Scientist: The target is a C-type cytochrome from Pseudomonadota: MPPTPTHHARRLAAIGLFCASALMAPAHATTPRAPEVDSSALAPLANPEGETNPYRNDPRAIAIGRDAFNQSCASCHGVDADASRSPAPDLRRIGRICARVPEPDLKRRCLTDADVYFRSTVEKGKIKLGIEHMPPWKDILPTELIWAIRSFVETAQGQRR

The starting minibinder is: MIEEFFKKFPPKGNSKLFFELLISMYKHGSSREELEEFIEDVSEYLQDDDTVDVFYEFLDKIQ

A model of the two together, with the target as the first chain:
């Protein structure tokens, strides 16, 4: 037994749905949006083209990066990088690959490789066979914020124990 | 033993690095479960099934 609407939704639905359907199509998910964060506490980059994260383990960068991540990345990667209900990669896995390495020299090489991969992937996106699996962020995120996000991600812990 | 695996999979950029990481974790007492967890994390990063298969083959040999 379908309920009858108790308000004038029918007249609004007839007019609004037709026009709104054409105009209210979702414009979400694939459009990168810059985060609204105060990044003034981040030290300026001595080398903007540097391959390694200058903010590693910096609590200010981690906090700023978490805020930026949850504004710009979480729609695909999950809040706080918890991708349990998302098709996008669980970034906590990538962020913790090097954390398990006990040898200092090997860990340093691992972190350098992970930093290069992270920055390149964020800047260029992932485009496979002409399909944009992750949009490019180079013109949207300043390099300082990319490194702050990296600092957050590499300390985020997964719930896959 | 590591030389044998690199004959199968000649080093390409970071694949040698990740095998060195796996060996280091093994030598420092990581459990099989921890090593498998590492391989899964690396597989997401590499997206290279042949390299991942070699890593699992290595785990089977050091059992």
């Amino acid at each position: 037994m379908p309920p009858t609407p108790t308000h004038h939704a029918r007249r609004l639905a007839a007019i609004g749905l037709f026009c709104a359907s054409a105009l209210m199509a979702p414009a979400h998910a694939t459009t990168p949006r810059a985060p609204e964060v105060d990044s003034s506490a981040l030290a300026p980059l001595a080398n903007p083209e540097g391959e390694t994260n200058p903010y590693r383990n910096d609590p200010r960068a981690i906090a700023i990066g978490r805020d930026a991540f949850n504004q710009s990345c979480a729609s695909c990667h999950g809040v706080d990088a918890d991708a349990s209900r998302s098709p996008a990669p669980d970034l906590r896995r990538i962020g913790r690959i090097c954390a398990r390495v006990p040898e200092p020299d090997l860990k340093r090489r691992c972190l350098t490789d992970a930093d290069v991969y992270f920055r390149s992937t964020v800047e260029k996106g992932k485009i496979k066979l002409g399909i944009e699996h992750m949009p490019p962020w180079k013109d949207i995120l300043p390099t300082e914020l990319i490194w702050a996000i990296r600092s957050f991600v590499e300390t985020a812990q997964g719930q896959r124990r | 033993m590591i030389e044998e695996f690199f004959k199968k999979f000649p080093p390409k950029g970071n694949s040698k690095l990740f095998f060195e990481l796996l060996i280091s974790m093994y030598k420092h007492g990581s459990s099989r479960e921890e090593l498998e967890e590492f391989i899964e994390d690396v597989s997401e990063y590499l997206q290279d099934d042949d390299t991942v298969d070699v890593f699992y083959e290595f785990l089977d040999k050091i059992q």

Colleague: All structures and binding outcomes here are predictions from modeled interfaces, not measurements.

Scientist: What does p.Ser24Pro do in the binder's second helix?

Colleague: It is predicted to impair binding. Ser24 only grazes the target. Proline rests against target Leu106, but binder Leu17 and Met25 lose their packing on target Arg109 and Arg100. Proline lacks a backbone NH and probably distorts the helix.

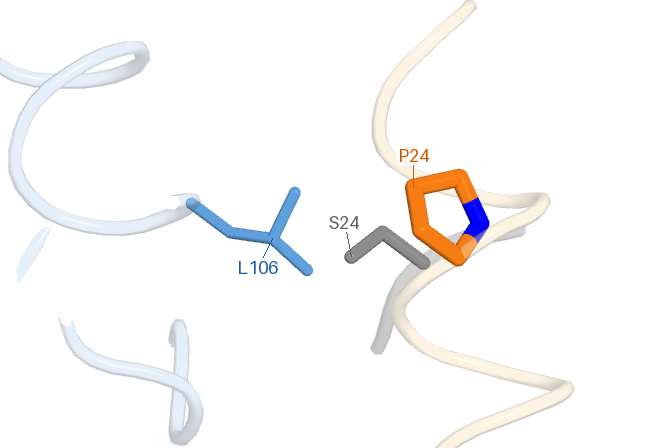
Change p.Ser24Pro near target Leu106, with the old binder overlaid on the new pose: old side chain gray, new orange, target blue. The close-ups each come from a single predicted structure, whose polar contacts are dashed; the text counts only contacts that most of the models share.

Scientist: And p.Val42Ala, in the third helix?

Colleague: Predicted affinity increases, making this the working design. Valine packs on target Ile97, whereas alanine hardly reaches it. Some contacts elsewhere go, but binder Glu44 gains target Ile94 and Tyr117. Perhaps the smaller residue lets the helix settle closer.

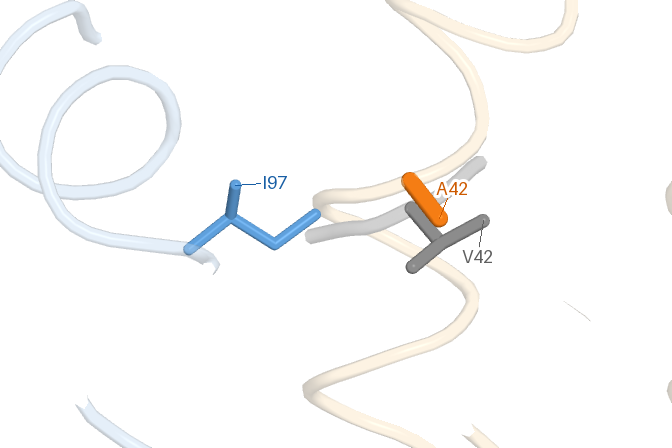
Change p.Val42Ala beside target Ile97.

Scientist: What about p.Glu37Val and p.Glu40Met in that helix, with p.Gln47Leu in the following loop?

Colleague: Predicted affinity decreases. Binder Glu40 loses its salt bridge to target Arg93, Gln47's packing on target Tyr117 goes, and no replacement makes steady contact. Removing acids near target arginines plausibly hurts, though the changes can't be separated.

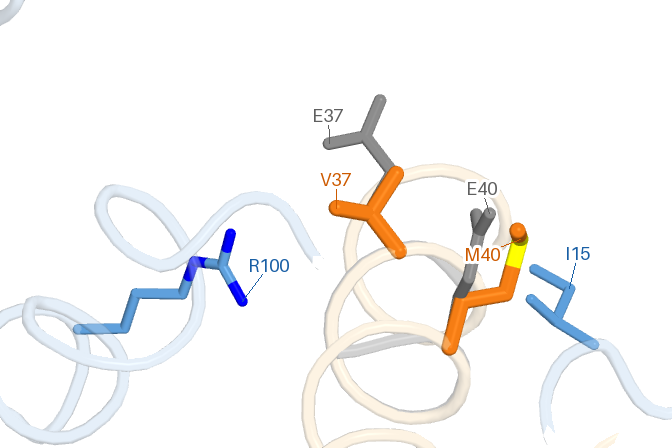
Changes p.Glu37Val and p.Glu40Met with target Ile15 and Arg100, the old binder overlaid on the new pose.

Scientist: How does p.Asn14Leu fare in the second helix?

Colleague: It is predicted to impair binding severely. Asparagine hydrogen-bonds to target Asp113. Leucine still touches that aspartate but cannot donate a hydrogen bond, likely leaving the charge poorly satisfied.

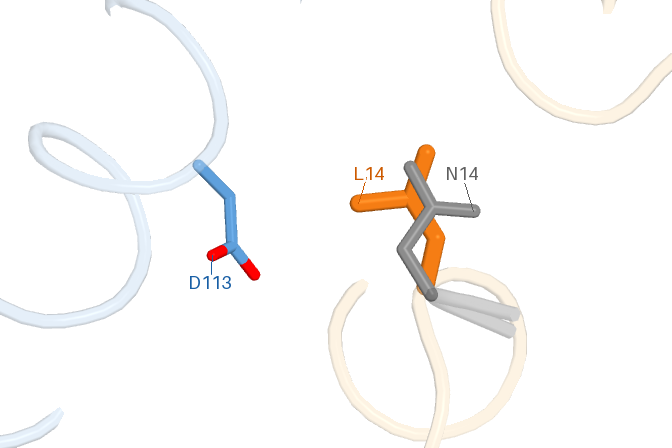
Change p.Asn14Leu beside target Asp113.

Scientist: And p.Leu17Val, a turn along?

Colleague: Predicted affinity decreases sharply. Leucine spans target Arg109 and Asp113, while the shorter valine reaches only Asp113. Binder Asn14 also loses its hydrogen bond, so leucine's shape may help seat the helix.

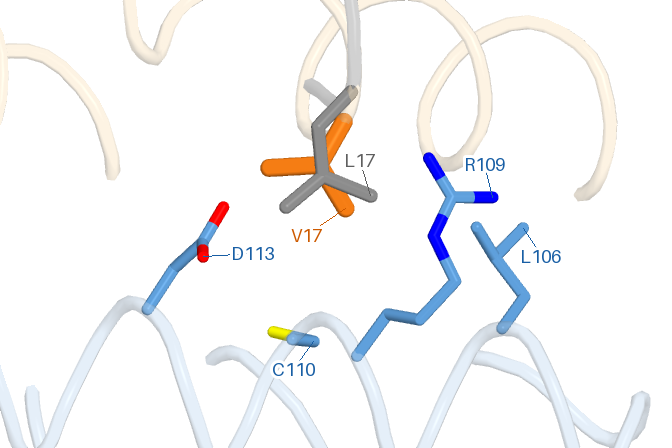
Change p.Leu17Val with target Leu106, Arg109, Cys110 and Asp113.

Scientist: What happens with p.Phe18Tyr and p.Leu21Ile on the same helix?

Colleague: The pair is predicted to improve binding and joins the working design. Phenylalanine only brushes target Asp113, whereas tyrosine packs against it and hydrogen-bonds to it. Isoleucine keeps leucine's nonpolar contacts with target Val101, Leu106 and Cys110. The hydroxyl is a tempting explanation, but neither change appears alone.

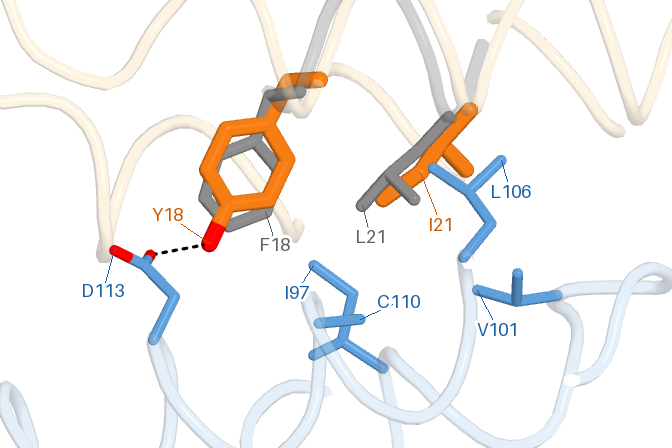
Changes p.Phe18Tyr and p.Leu21Ile with target Ile97, Val101, Leu106, Cys110 and Asp113.

Scientist: Suppose we combine p.Leu17Phe and p.Ile21Asn.

Colleague: Predicted affinity decreases greatly. This mutant has no reliable modeled pose, so its contacts are unknown. A bulky ring might crowd target Arg109 and Asp113, and asparagine may suit the nonpolar patch around target Leu106 poorly.

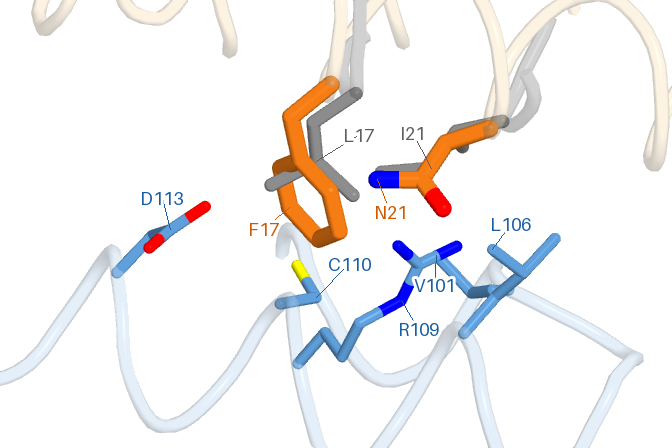
Changes p.Leu17Phe and p.Ile21Asn with target Val101, Leu106, Arg109, Cys110 and Asp113.

Scientist: What about p.Tyr45Ile in the third helix?

Colleague: Predicted affinity increases, and the working design takes this change. Isoleucine gives up tyrosine's hydrogen bond to the backbone of target Ile94 but still packs on target Ile94, Ile97, Ala114 and Tyr117. A compact hydrophobe may fit this largely nonpolar pocket better. Salt bridges shift too, with binder Glu34 replacing Asp41 at target Arg100.

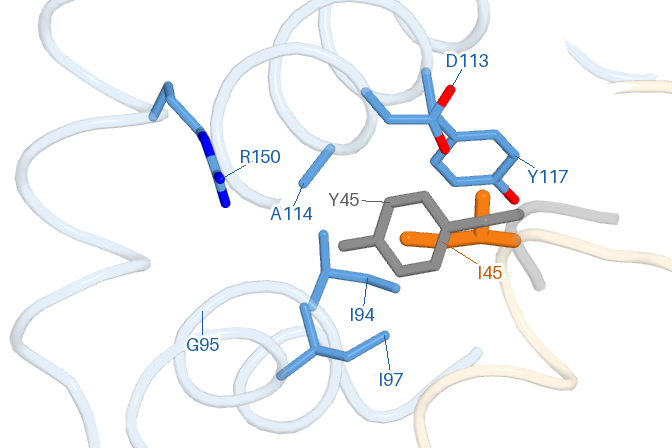
Change p.Tyr45Ile among target Ile94, Ile97, Ala114 and Tyr117.

Scientist: And next door, p.Glu44Ile?

Colleague: Predicted affinity is essentially unchanged, so the working design keeps glutamate. Isoleucine trades target Pro89 for Arg93, retaining contact with Ile94 and the backbone hydrogen bond to Tyr117. That bond needs no particular side chain, which may explain the tolerance.

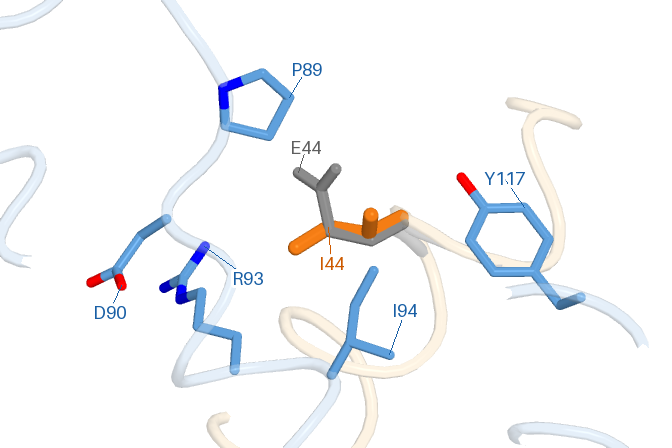
Change p.Glu44Ile with target Pro89, Arg93, Ile94 and Tyr117.

Scientist: How do p.Ile21Phe, p.Phe38Ile and p.Glu40Gln do across the two helices?

Colleague: They are predicted to impair binding greatly. Binder Phe21 adds target Ile97 to its contacts, position 38 still packs there, and position 40 remains peripheral. However, binder Tyr18 stops packing on target Asp113, and Glu34 leaves target Arg100. Relocating a large ring may disturb the fit.

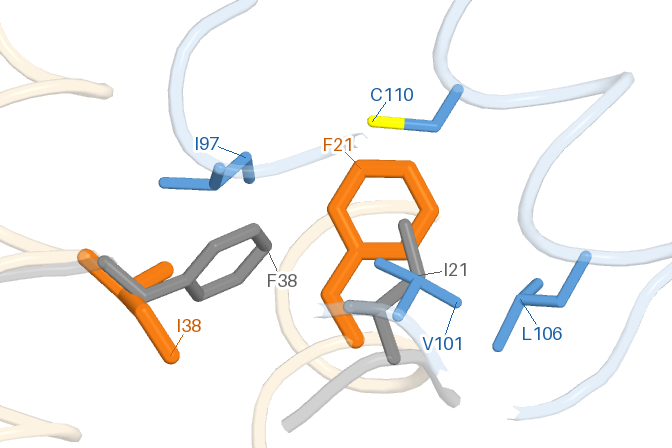
Changes p.Ile21Phe and p.Phe38Ile with target Ile97, Val101, Leu106 and Cys110.

Scientist: And p.Phe38Leu with p.Gln47Tyr?

Colleague: Predicted affinity decreases. Leucine still meets target Ile97, and tyrosine, like glutamine, merely skims target Lys126 and Lys128. Binder Asp41 and Ile45 lose packing on target Arg93 and Ile97, respectively. These contacts don't reveal which change is responsible.

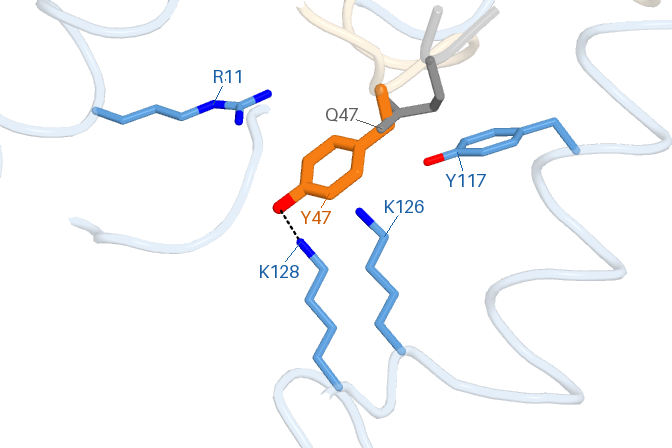
Change p.Gln47Tyr near target Tyr117, Lys126 and Lys128.

Scientist: What comes of p.Leu17Asn with p.Ala42Gly?

Colleague: Predicted affinity decreases steeply. Asparagine replaces leucine's packing with hydrogen bonds to target Arg109 and Asp113, but binder Asn14 and Tyr18 lose theirs to Asp113. Glycine loses alanine's faint touch on target Ile97 and may loosen its helix. Either change could contribute.

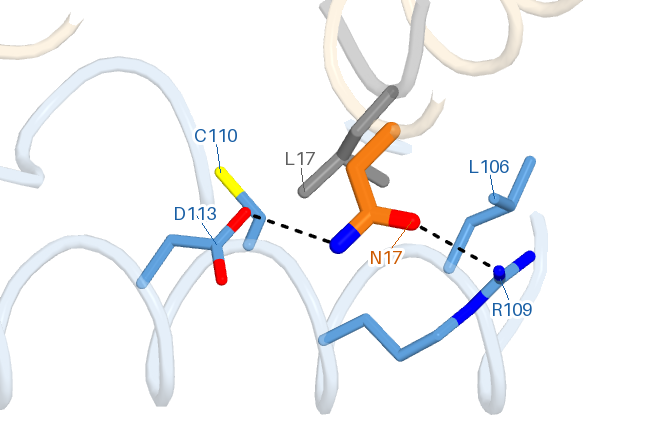
Change p.Leu17Asn with target Leu106, Arg109, Cys110 and Asp113.

Scientist: How about p.Ile21Met and p.His28Met, both in the second helix?

Colleague: This mutant is predicted to impair binding. Binder Met21 covers the same nonpolar patch as isoleucine. Histidine packs on target loop residues Pro102 and Glu103, while Met28 keeps only Pro102. That loss, or methionine's flexibility, may be the cost.

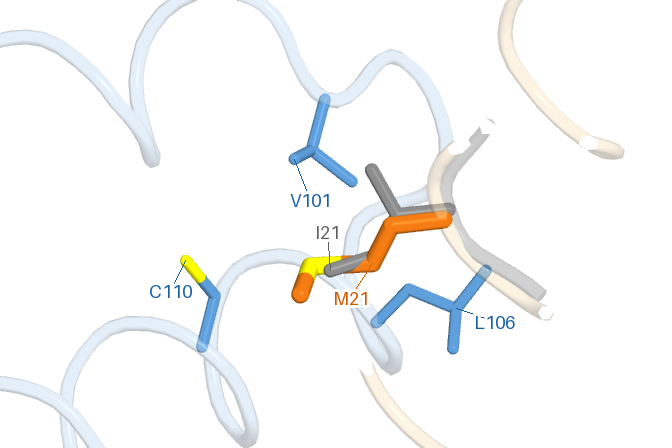
Change p.Ile21Met against target Val101, Leu106 and Cys110.

Scientist: And p.Tyr18Gln alone?

Colleague: Predicted affinity decreases. Glutamine preserves the hydrogen bond to target Asp113 but loses the ring's packing on Asp113 and Ile97. Binder Asn14's hydrogen bond also disappears. A donor alone seems insufficient here.

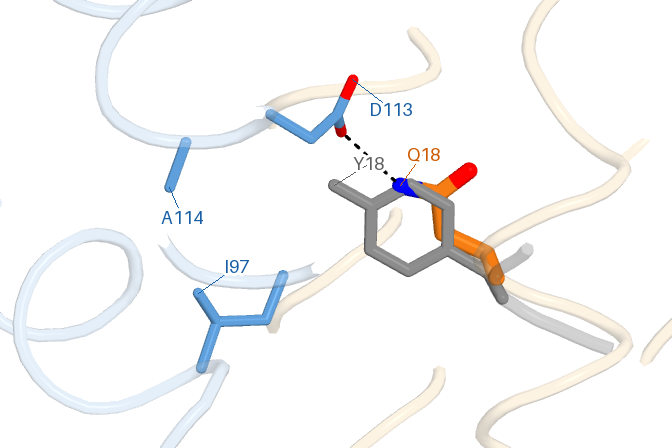
Change p.Tyr18Gln with target Ile97, Asp113 and Ala114.

Scientist: What about p.Leu17Ile, p.Glu37Asp and p.Asp41Glu?

Colleague: Together they are predicted to impair binding severely. Binder Ile17 keeps target Arg109 but misses Asp113. The shorter Asp37 loses the salt bridge to target Arg100, while Glu41 keeps one to target Arg96 but stops packing on Arg93. Charges are unchanged, so length and branching probably matter.

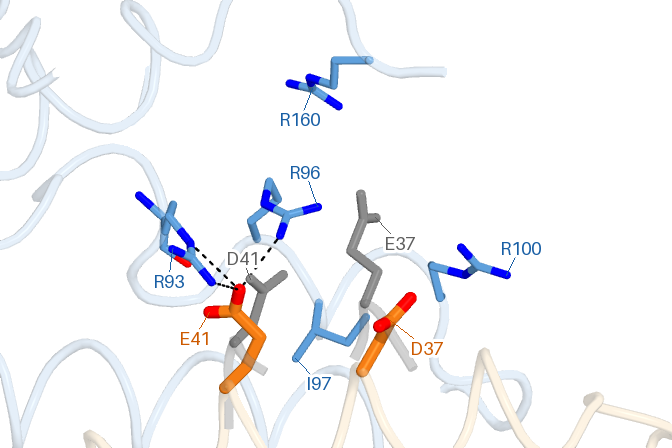
Changes p.Glu37Asp and p.Asp41Glu with target Arg93, Arg96, Ile97 and Arg100.

Scientist: And p.Ala42Ser?

Colleague: Predicted affinity holds about steady, and alanine stays. Both residues scarcely touch target Ile97, suggesting that small size matters more here than polarity.

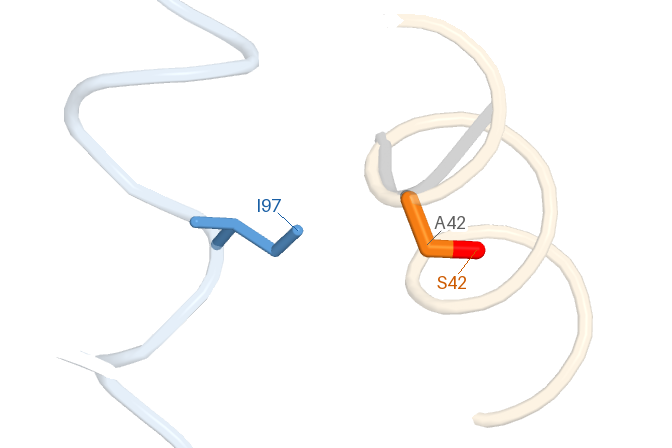
Change p.Ala42Ser beside target Ile97.

Scientist: What do p.Glu20Arg, p.Glu44Arg and p.Gln47Glu do?

Colleague: Predicted affinity increases, so all are carried forward. In the loop, binder Glu47 forms a salt bridge with target Lys126, which glutamine only grazed, and binder Glu40 regains its bridge to target Arg93. Binder Arg44 keeps glutamate's contacts. Binder Arg20 packs on target Leu106 but exchanges a salt bridge with target Arg109 for a nearby like charge. The new bridges may outweigh that repulsion, though no single change can take credit.

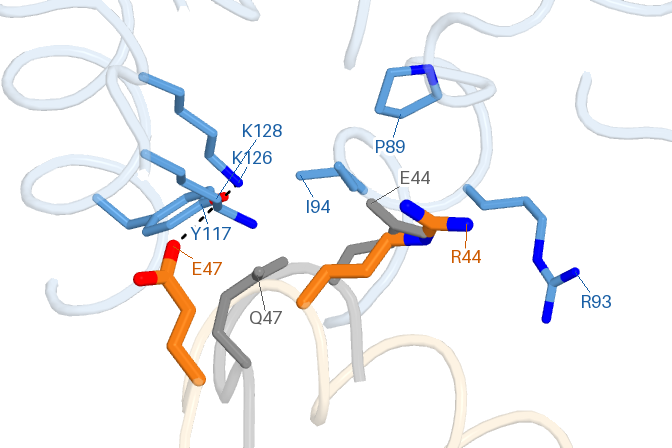
Changes p.Glu44Arg and p.Gln47Glu with target Pro89, Arg93, Ile94, Tyr117 and Lys126.

Scientist: Which design is best overall?

Colleague: That mutant, with a confident modeled interface and far higher predicted affinity than the start. It carries p.Phe18Tyr, p.Glu20Arg, p.Leu21Ile, p.Val42Ala, p.Glu44Arg, p.Tyr45Ile and p.Gln47Glu.

Its sequence is: MIEEFFKKFPPKGNSKLYFRILISMYKHGSSREELEEFIEDASRILEDDDTVDVFYEFLDKIQ

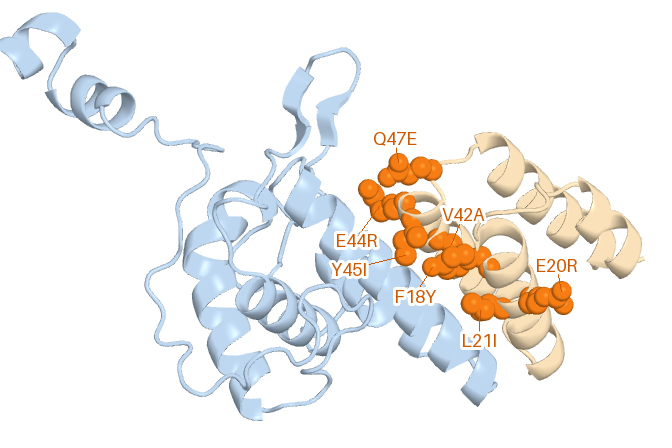
The final complex, target pale blue and binder pale orange, with side chains differing from the start as orange spheres.

Scientist: So what does this target want from a binder?

Colleague: The predictions favor hydrogen-bond donors and close packing around target Asp113, supplied by binder Asn14, Leu17 and Tyr18. They favor compact hydrophobes on the nonpolar patches: binder Ile21 against target Val101, Leu106 and Cys110, and binder Ile45 against target Ile97, Ala114 and Tyr117. Binder position 42 does best small, while 44 accepts varied side chains.

With less certainty, since the evidence comes from combined changes or contacts alone, they favor keeping binder Phe38 on target Ile97, binder His28 on target Pro102 and Glu103, and acids at binder positions 34, 40, 41 and 47 facing target Arg100, Arg93 and Lys126.

They argue against proline within the second helix, losing the donor at 14 or the ring at 18, replacing Leu17, and stripping acids from beside the target's arginine-rich helix.